Mutating a minibinder against a putative pre-16S rRNA nuclease

The target is a putative pre-16S rRNA nuclease from Oceanospirillales, possibly a single domain of it.

Target sequence: MSDLYLAFDYGLTRIGVATGQTLTRTASPLTVLKARNGTPNWEHIGALISEWQPAALVVGLPINMDGSDNPITVRARKFAKRLHGRFHLTAHLVDERLSTQEARGLTARHGTDIEHDGALDTAAACVILNQFLQHAP

Starting binder: QRRRRLRRLRRRLRRLIRFFSNNLRQFARIVDEEGMSGEEARNYLEELVRYMALYASRMLRRFAKELEEEDDDDDDD

A model of the two together, with the target as the first chain:
Amino acid sequence: MSDLYLAFDYGLTRIGVATGQTLTRTASPLTVLKARNGTPNWEHIGALISEWQPAALVVGLPINMDGSDNPITVRARKFAKRLHGRFHLTAHLVDERLSTQEARGLTARHGTDIEHDGALDTAAACVILNQFLQHAP
Amino acid sequence: QRRRRLRRLRRRLRRLIRFFSNNLRQFARIVDEEGMSGEEARNYLEELVRYMALYASRMLRRFAKELEEEDDDDDDD
């Protein structure tokens, strides 16, 4: 039996969501959730979990390239803990520095728009989930 | 208006076709590489079809809802 996962690209105003499973190990964009200063609508997340019945959850961990935390890193860790506490599912953290060339290509494709980019949240969630699925049992 | 709807429809369909194609192609590769028996392949294909159906159903419902909203906009002559 394959396992299904939901992955989150956490942000303060938007959270990208992807779905995928271990049979084909492919991630697909699902939706973008709104957040207010880092707080999502937990009922919307609960509805996704009820609909998709994931075996576990995945959250991207946006560590600085030098290994240090930044403010969003701290919030992403807290988001994962809240997912676990509210829904009683493991919330795996994926180190986004381990992203493939493809993830950097997505960011670079927005070039001058990296600082302004709000358009590819589900694509980032897919990259996170693809990375997780490469090593999932 | 009509042209804009057609472009959005085409984009949505293209995404959905790519979703099915990617999953089915990967499944076929895995069946070959792992030497799955016919029974194993059938059971896993049923799982995959259920997953793909759930995804497609959600995407199509979202699209249908967006079309209803545009119909309201089209009445603003």

All structures and effects on binding here are computational predictions, and none has been measured.

Problem 1. The starting binder is the first parent. What do Q26L and R58N do to it?

Solution. Predicted affinity is essentially unchanged, so the parent stays. On the binder's first helix, Leu26 rests against target Thr24 as glutamine did. On the second, Asn58 swaps arginine's salt bridge to target Glu51 for a hydrogen bond, keeps touching Leu30 and adds Trp52. That salt bridge seems replaceable.

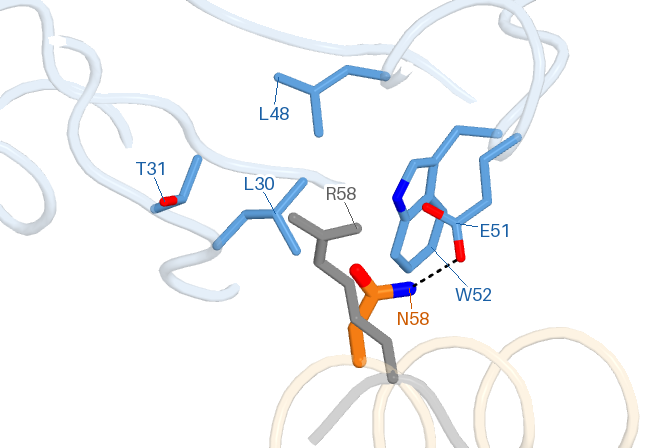
R58N near target Leu30, Glu51 and Trp52, with the old side chain gray, the new one orange and target residues blue. Dashes in these pictures mark polar contacts in a single prediction; only those that persist from model to model count as bonds in the text.

Problem 2. How does the parent respond to Q26Y and Y55V?

Solution. The variant is predicted to bind much more weakly and is dropped. It cannot be placed reliably on the target. In the parent, Tyr55 on the second helix lies across target Thr19, Ser28, Pro29, Leu30 and Trp52 and hydrogen-bonds to the Pro29 backbone. Valine lacks both the reach and the hydroxyl, a likely cause, although Q26Y may contribute.

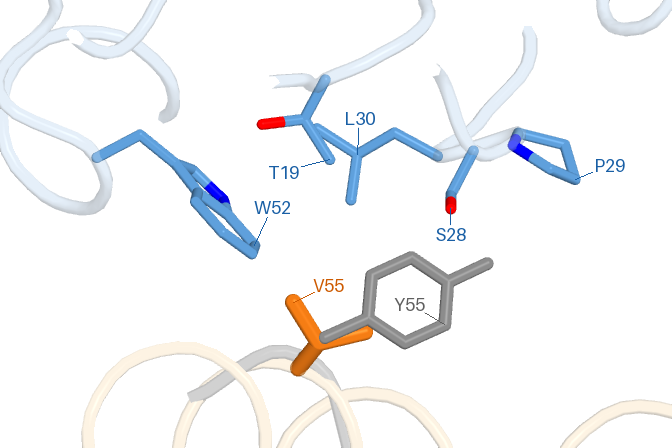
Y55V overlaid on the parent's pose, near target Thr19, Pro29 and Trp52.

Problem 3. What follows from N23K with R58M?

Solution. Predicted affinity decreases sharply, and neither mutation is kept. Asn23, on the binder's first helix, hydrogen-bonds to target Gln21, Thr24 and Thr26. Lysine still bonds to Thr24 and the Thr26 backbone but loses Gln21. Met58 gives up the salt bridge while nestling against target Leu30, Leu48, Glu51 and Trp52. Since that packing looks reasonable, the disturbed polar network is the likelier culprit.

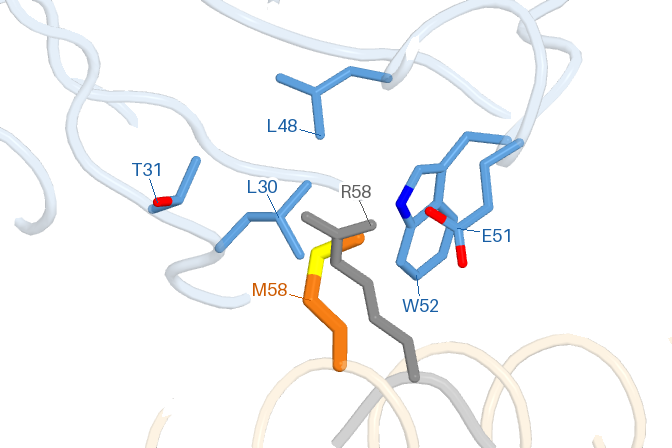
R58M beside target Leu30, Leu48, Glu51 and Trp52.

Problem 4. What is the effect of Y51K and R62S?

Solution. They are predicted to impair binding severely and are discarded. No dependable complex emerges. The parent's second helix sets Tyr51 against target Leu4, Thr19, Gln21 and Trp52, while Arg62 bonds to the target's Leu30 backbone. A charged lysine is probably a poor substitute for the ring, and serine may be too short to make the bond.

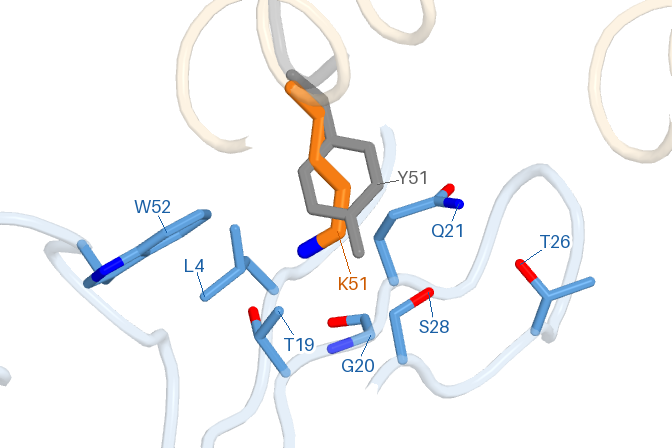
Y51K overlaid on the parent's pose, near target Leu4, Thr19, Gln21 and Trp52.

Problem 5. How do F19K and Y44F fare?

Solution. This design is predicted to bind far more weakly, so the parent stands. Its position on the target is uncertain. Originally, Phe19 on the first helix covers target Ser28, and Tyr44 on the second touches target Leu23. Y44F removes only a hydroxyl, so suspicion falls mainly on exchanging the Phe19 ring for a charge.

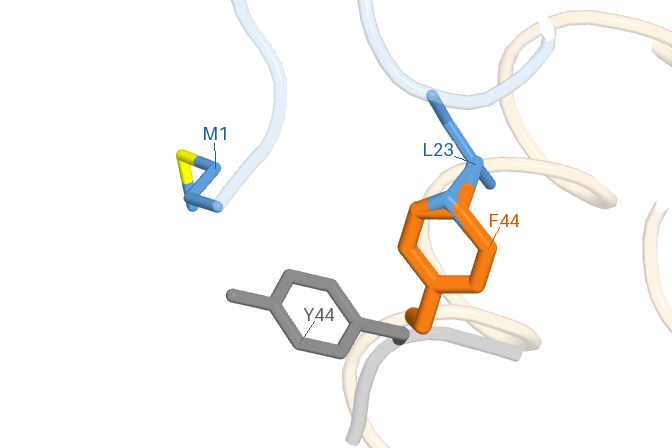
Y44F near target Met1 and Leu23.

Problem 6. What happens with N23R and E47S?

Solution. Predicted affinity falls steeply, and both are rejected. Arg23 lies along target Thr24 and Thr26 and bonds to Ser28, abandoning asparagine's hydrogen bonds. On the second helix, Glu47 held target Met1 and Ser2, whereas serine bonds to target Gln21 instead. Either change could be costly, but a long, basic residue at binder position 23 again accompanies a loss.

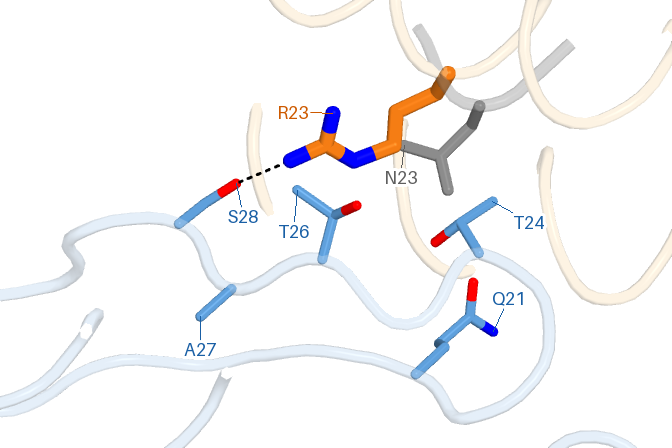
N23R near target Gln21, Thr24, Thr26 and Ser28.

Problem 7. What comes of F27Y with Y55A?

Solution. The pair is predicted to impair binding greatly and is set aside. The binder finds no convincing placement. F27Y adds a hydroxyl to a first-helix ring that contacts target Leu23, while Y55A strips away the ring spanning target Thr19 to Trp52. Together with the valine trial, this suggests that position 55 needs a large side chain.

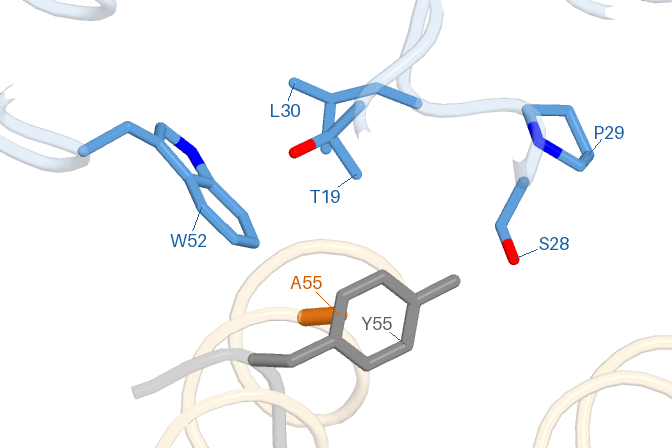
Y55A near target Thr19, Ser28, Pro29, Leu30 and Trp52.

Problem 8. How do F19L and R58E affect the parent?

Solution. Much weaker binding is predicted, and the parent remains. The modelled arrangement is too uncertain to give contacts. Glu58 would put a negative charge near target Glu51, arginine's former partner, and repulsion is plausible. Leu19 also offers less surface to cover target Ser28.

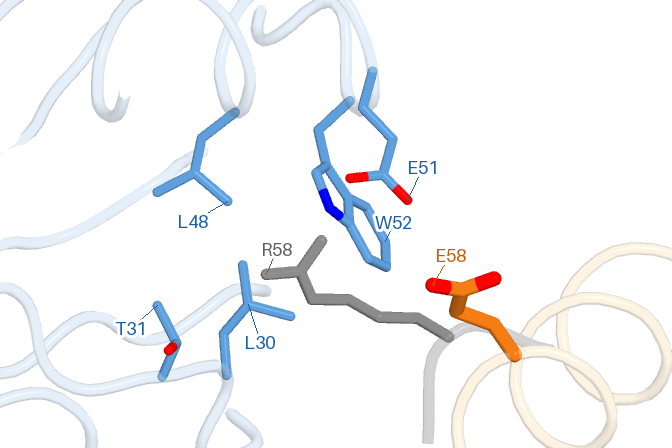
R58E overlaid on the parent's pose, near target Leu30, Glu51 and Trp52.

Problem 9. What does F19L do alongside L48F?

Solution. Predicted affinity decreases greatly, so neither goes forward. Leu19 contacts target Pro29 in place of Ser28. On the second helix, Phe48 touches target Leu23 as well as Thr24, leucine's partner. Meanwhile, binder Asn23 loses its hydrogen bonds to the target, suggesting that the altered packing displaces it.

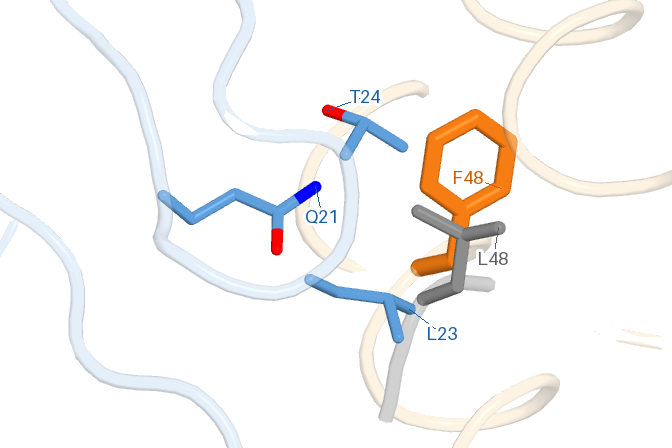
L48F beside target Gln21, Leu23 and Thr24.

Problem 10. What is the result of Y44K and R58F?

Solution. The variant is predicted to bind more tightly and becomes the parent. Lys44 maintains the contact with target Leu23. Phe58 trades the salt bridge for packing against target Leu30, Thr31, Leu48 and Trp52, and binder Arg11 gains a salt bridge to target Asp117. A rigid ring plausibly suits this largely hydrophobic patch, though neither mutation is tested alone.

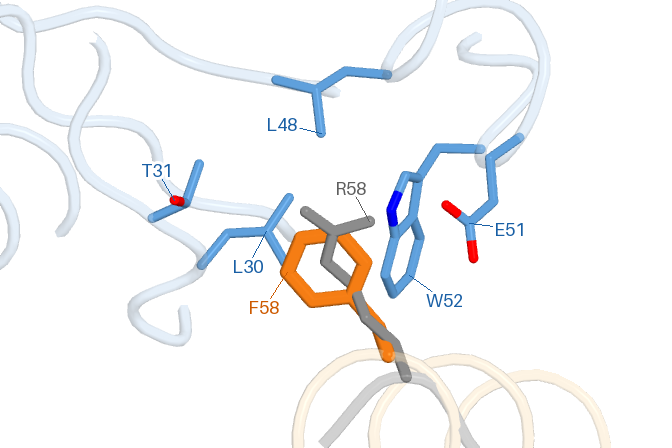
R58F among target Leu30, Thr31, Leu48 and Trp52.

Problem 11. How does the new parent respond to L9F and L54K?

Solution. Predicted affinity holds about level, and the parent is retained. Position 9, on the first helix, has no lasting target contact with either residue. On the second helix, Lys54 preserves leucine's contact with target Trp52, leans on Glu51 and bonds to its backbone. The added contacts bring no evident benefit.

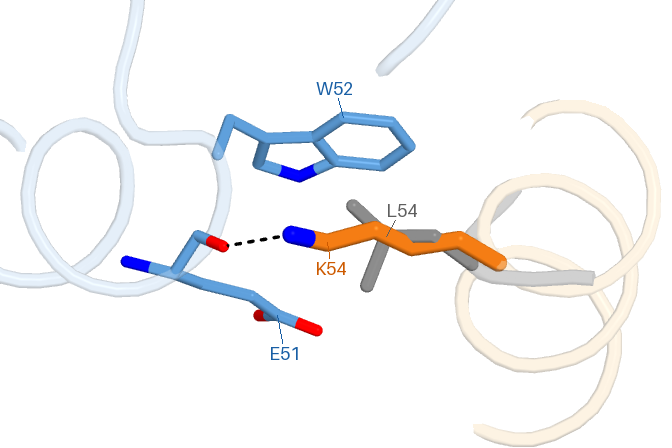
L54K beside target Glu51 and Trp52.

Problem 12. What do F19L and I30L do together?

Solution. They are predicted to impair binding and are not kept. Leu30, on the binder's first helix, only grazes target Leu23 and Thr24, as isoleucine did. Leu19 nearly loses touch with target Ser28, and binder Glu47 loses its bond to the target's Ser2 backbone. Every variant lacking Phe19 has fared worse, which implicates the ring without isolating it.

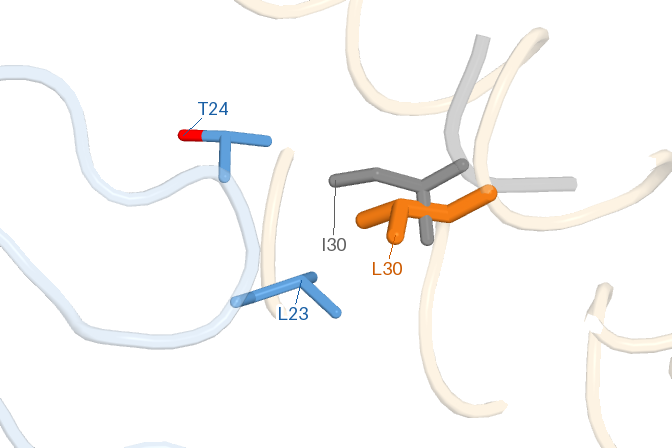
I30L near target Leu23 and Thr24.

Problem 13. What follows from R12E and Q26R?

Solution. Binding is predicted to stay much the same, so the parent continues. Glu12, on the first helix, forfeits arginine's salt bridge to target Asp117. Arg26 keeps glutamine's packing on target Thr24 and Thr26 and adds bonds to the backbone of Thr24 and Arg25. The changes may cancel, or both may matter little.

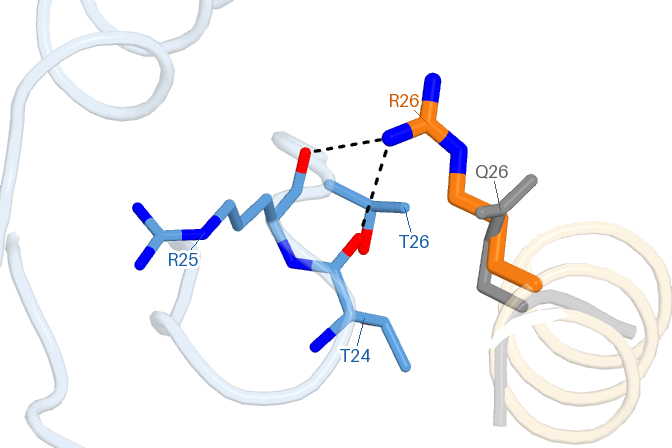
Q26R near target Thr24, Arg25 and Thr26.

Problem 14. How do R15I and R61E fare?

Solution. Predicted affinity increases, and this variant is the next parent. On the first helix, Ile15 exchanges a salt bridge to target Asp117 for packing on Pro29. On the second, Glu61 loses arginine's bridge to target Glu51 and makes no stable contact. Binder Phe58 and Met59 gain contacts with target Glu51 and Leu30, respectively. Nonpolar packing may be worth more here than the lost bridges, but credit belongs to the pair.

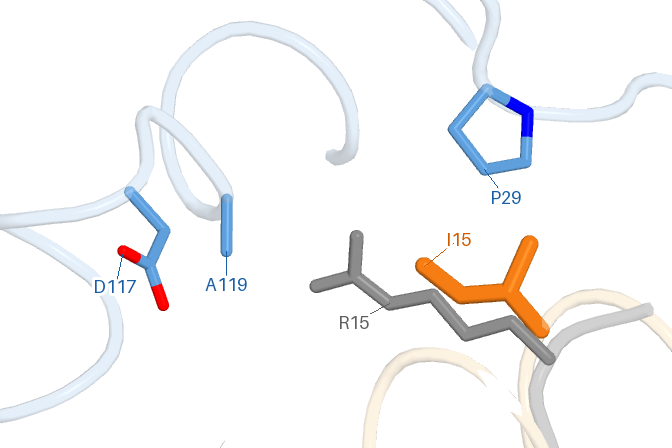
R15I near target Pro29, Asp117 and Ala119.

Problem 15. What is the effect of R11E with L48I?

Solution. Predicted affinity hardly moves, and neither is adopted. Glu11, on the first helix, loses arginine's salt bridge and scarcely reaches target Asp117. Ile48 sits against target Thr24 as leucine did. Binder Asn23 loses its bond to target Thr26, but binder Asn22 and Ile30 gain packing nearby, perhaps compensating.

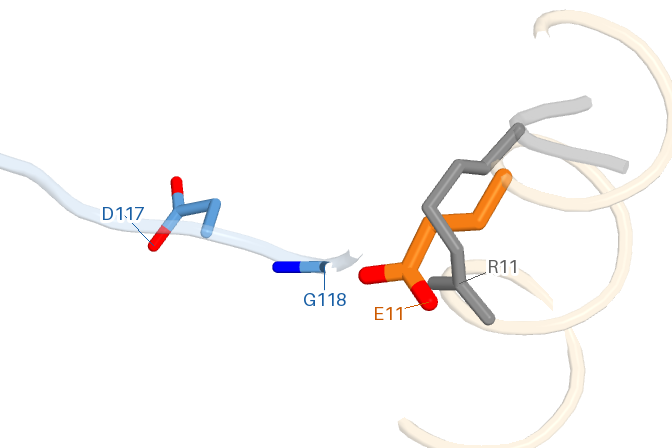
R11E near target Asp117 and Gly118.

Problem 16. What happens with I30M and Y55H?

Solution. The design is predicted to bind much more weakly and is dropped. Met30 reaches target Leu23 more fully than isoleucine. His55 retains most of tyrosine's contacts and bonds to target Thr19, but stops packing on Pro29. Binder Asn23, Phe58 and Met59 also lose contacts. The smaller, more polar ring may fit poorly, though the contacts do not fully explain so large a loss.

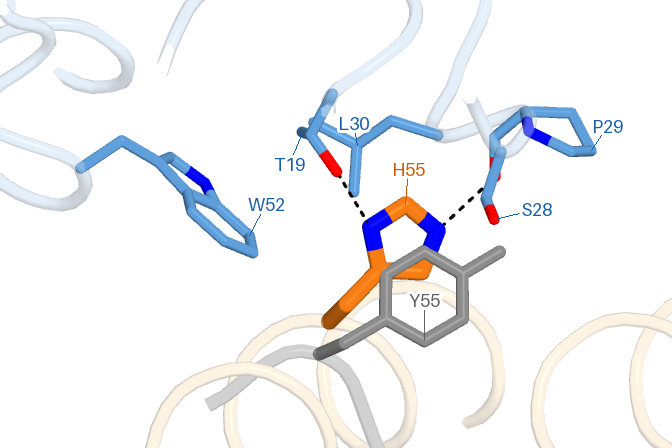
Y55H among target Thr19, Ser28, Pro29, Leu30 and Trp52.

Problem 17. What comes of L9F with Y51F?

Solution. No real change in affinity is predicted, and the parent stays. Phe9 again makes no persistent target contact. Phe51 matches tyrosine's packing on target Leu4, Thr19, Gln21 and Trp52, suggesting that the hydroxyl is dispensable.

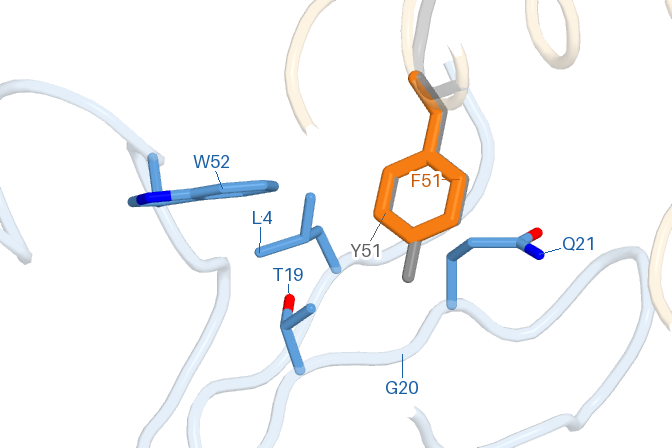
Y51F among target Leu4, Thr19, Gln21 and Trp52.

The best design comes from trial 14 and carries R15I, Y44K, R58F and R61E. It is predicted to bind more tightly than the starting binder, with a confidently modelled interface.

Final binder: QRRRRLRRLRRRLRILIRFFSNNLRQFARIVDEEGMSGEEARNKLEELVRYMALYASFMLERFAKELEEEDDDDDDD

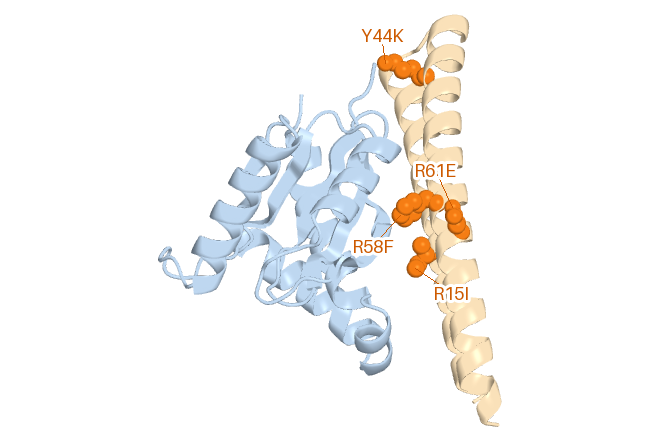
The final complex, with the target pale blue, the binder pale orange and the mutated side chains as orange spheres.

The predictions favor a binder that lays aromatic rings over the target's strands and Trp52. On the second helix, that means tyrosine at 55 across target Thr19, Pro29 and Leu30, tyrosine or phenylalanine at 51 against target Leu4 and Gln21, and phenylalanine at 58 against target Leu30 and Leu48. On the first helix, they favor Phe19 over target Ser28, a nonpolar Ile15 on target Pro29, and a compact Asn23 bonding to target Gln21, Thr24 and Thr26. Binder Glu47 and Arg62 are worth preserving for their hydrogen bonds.

Individual salt bridges to target Glu51 and Asp117 appear expendable, and binder positions 9, 26 and 54 accept some variation. Although all mutations come in pairs, the predictions argue against smaller residues at binder positions 19 and 55, long basic ones at 23, lysine at 51, a bulky ring at 48 and a negative charge at 58.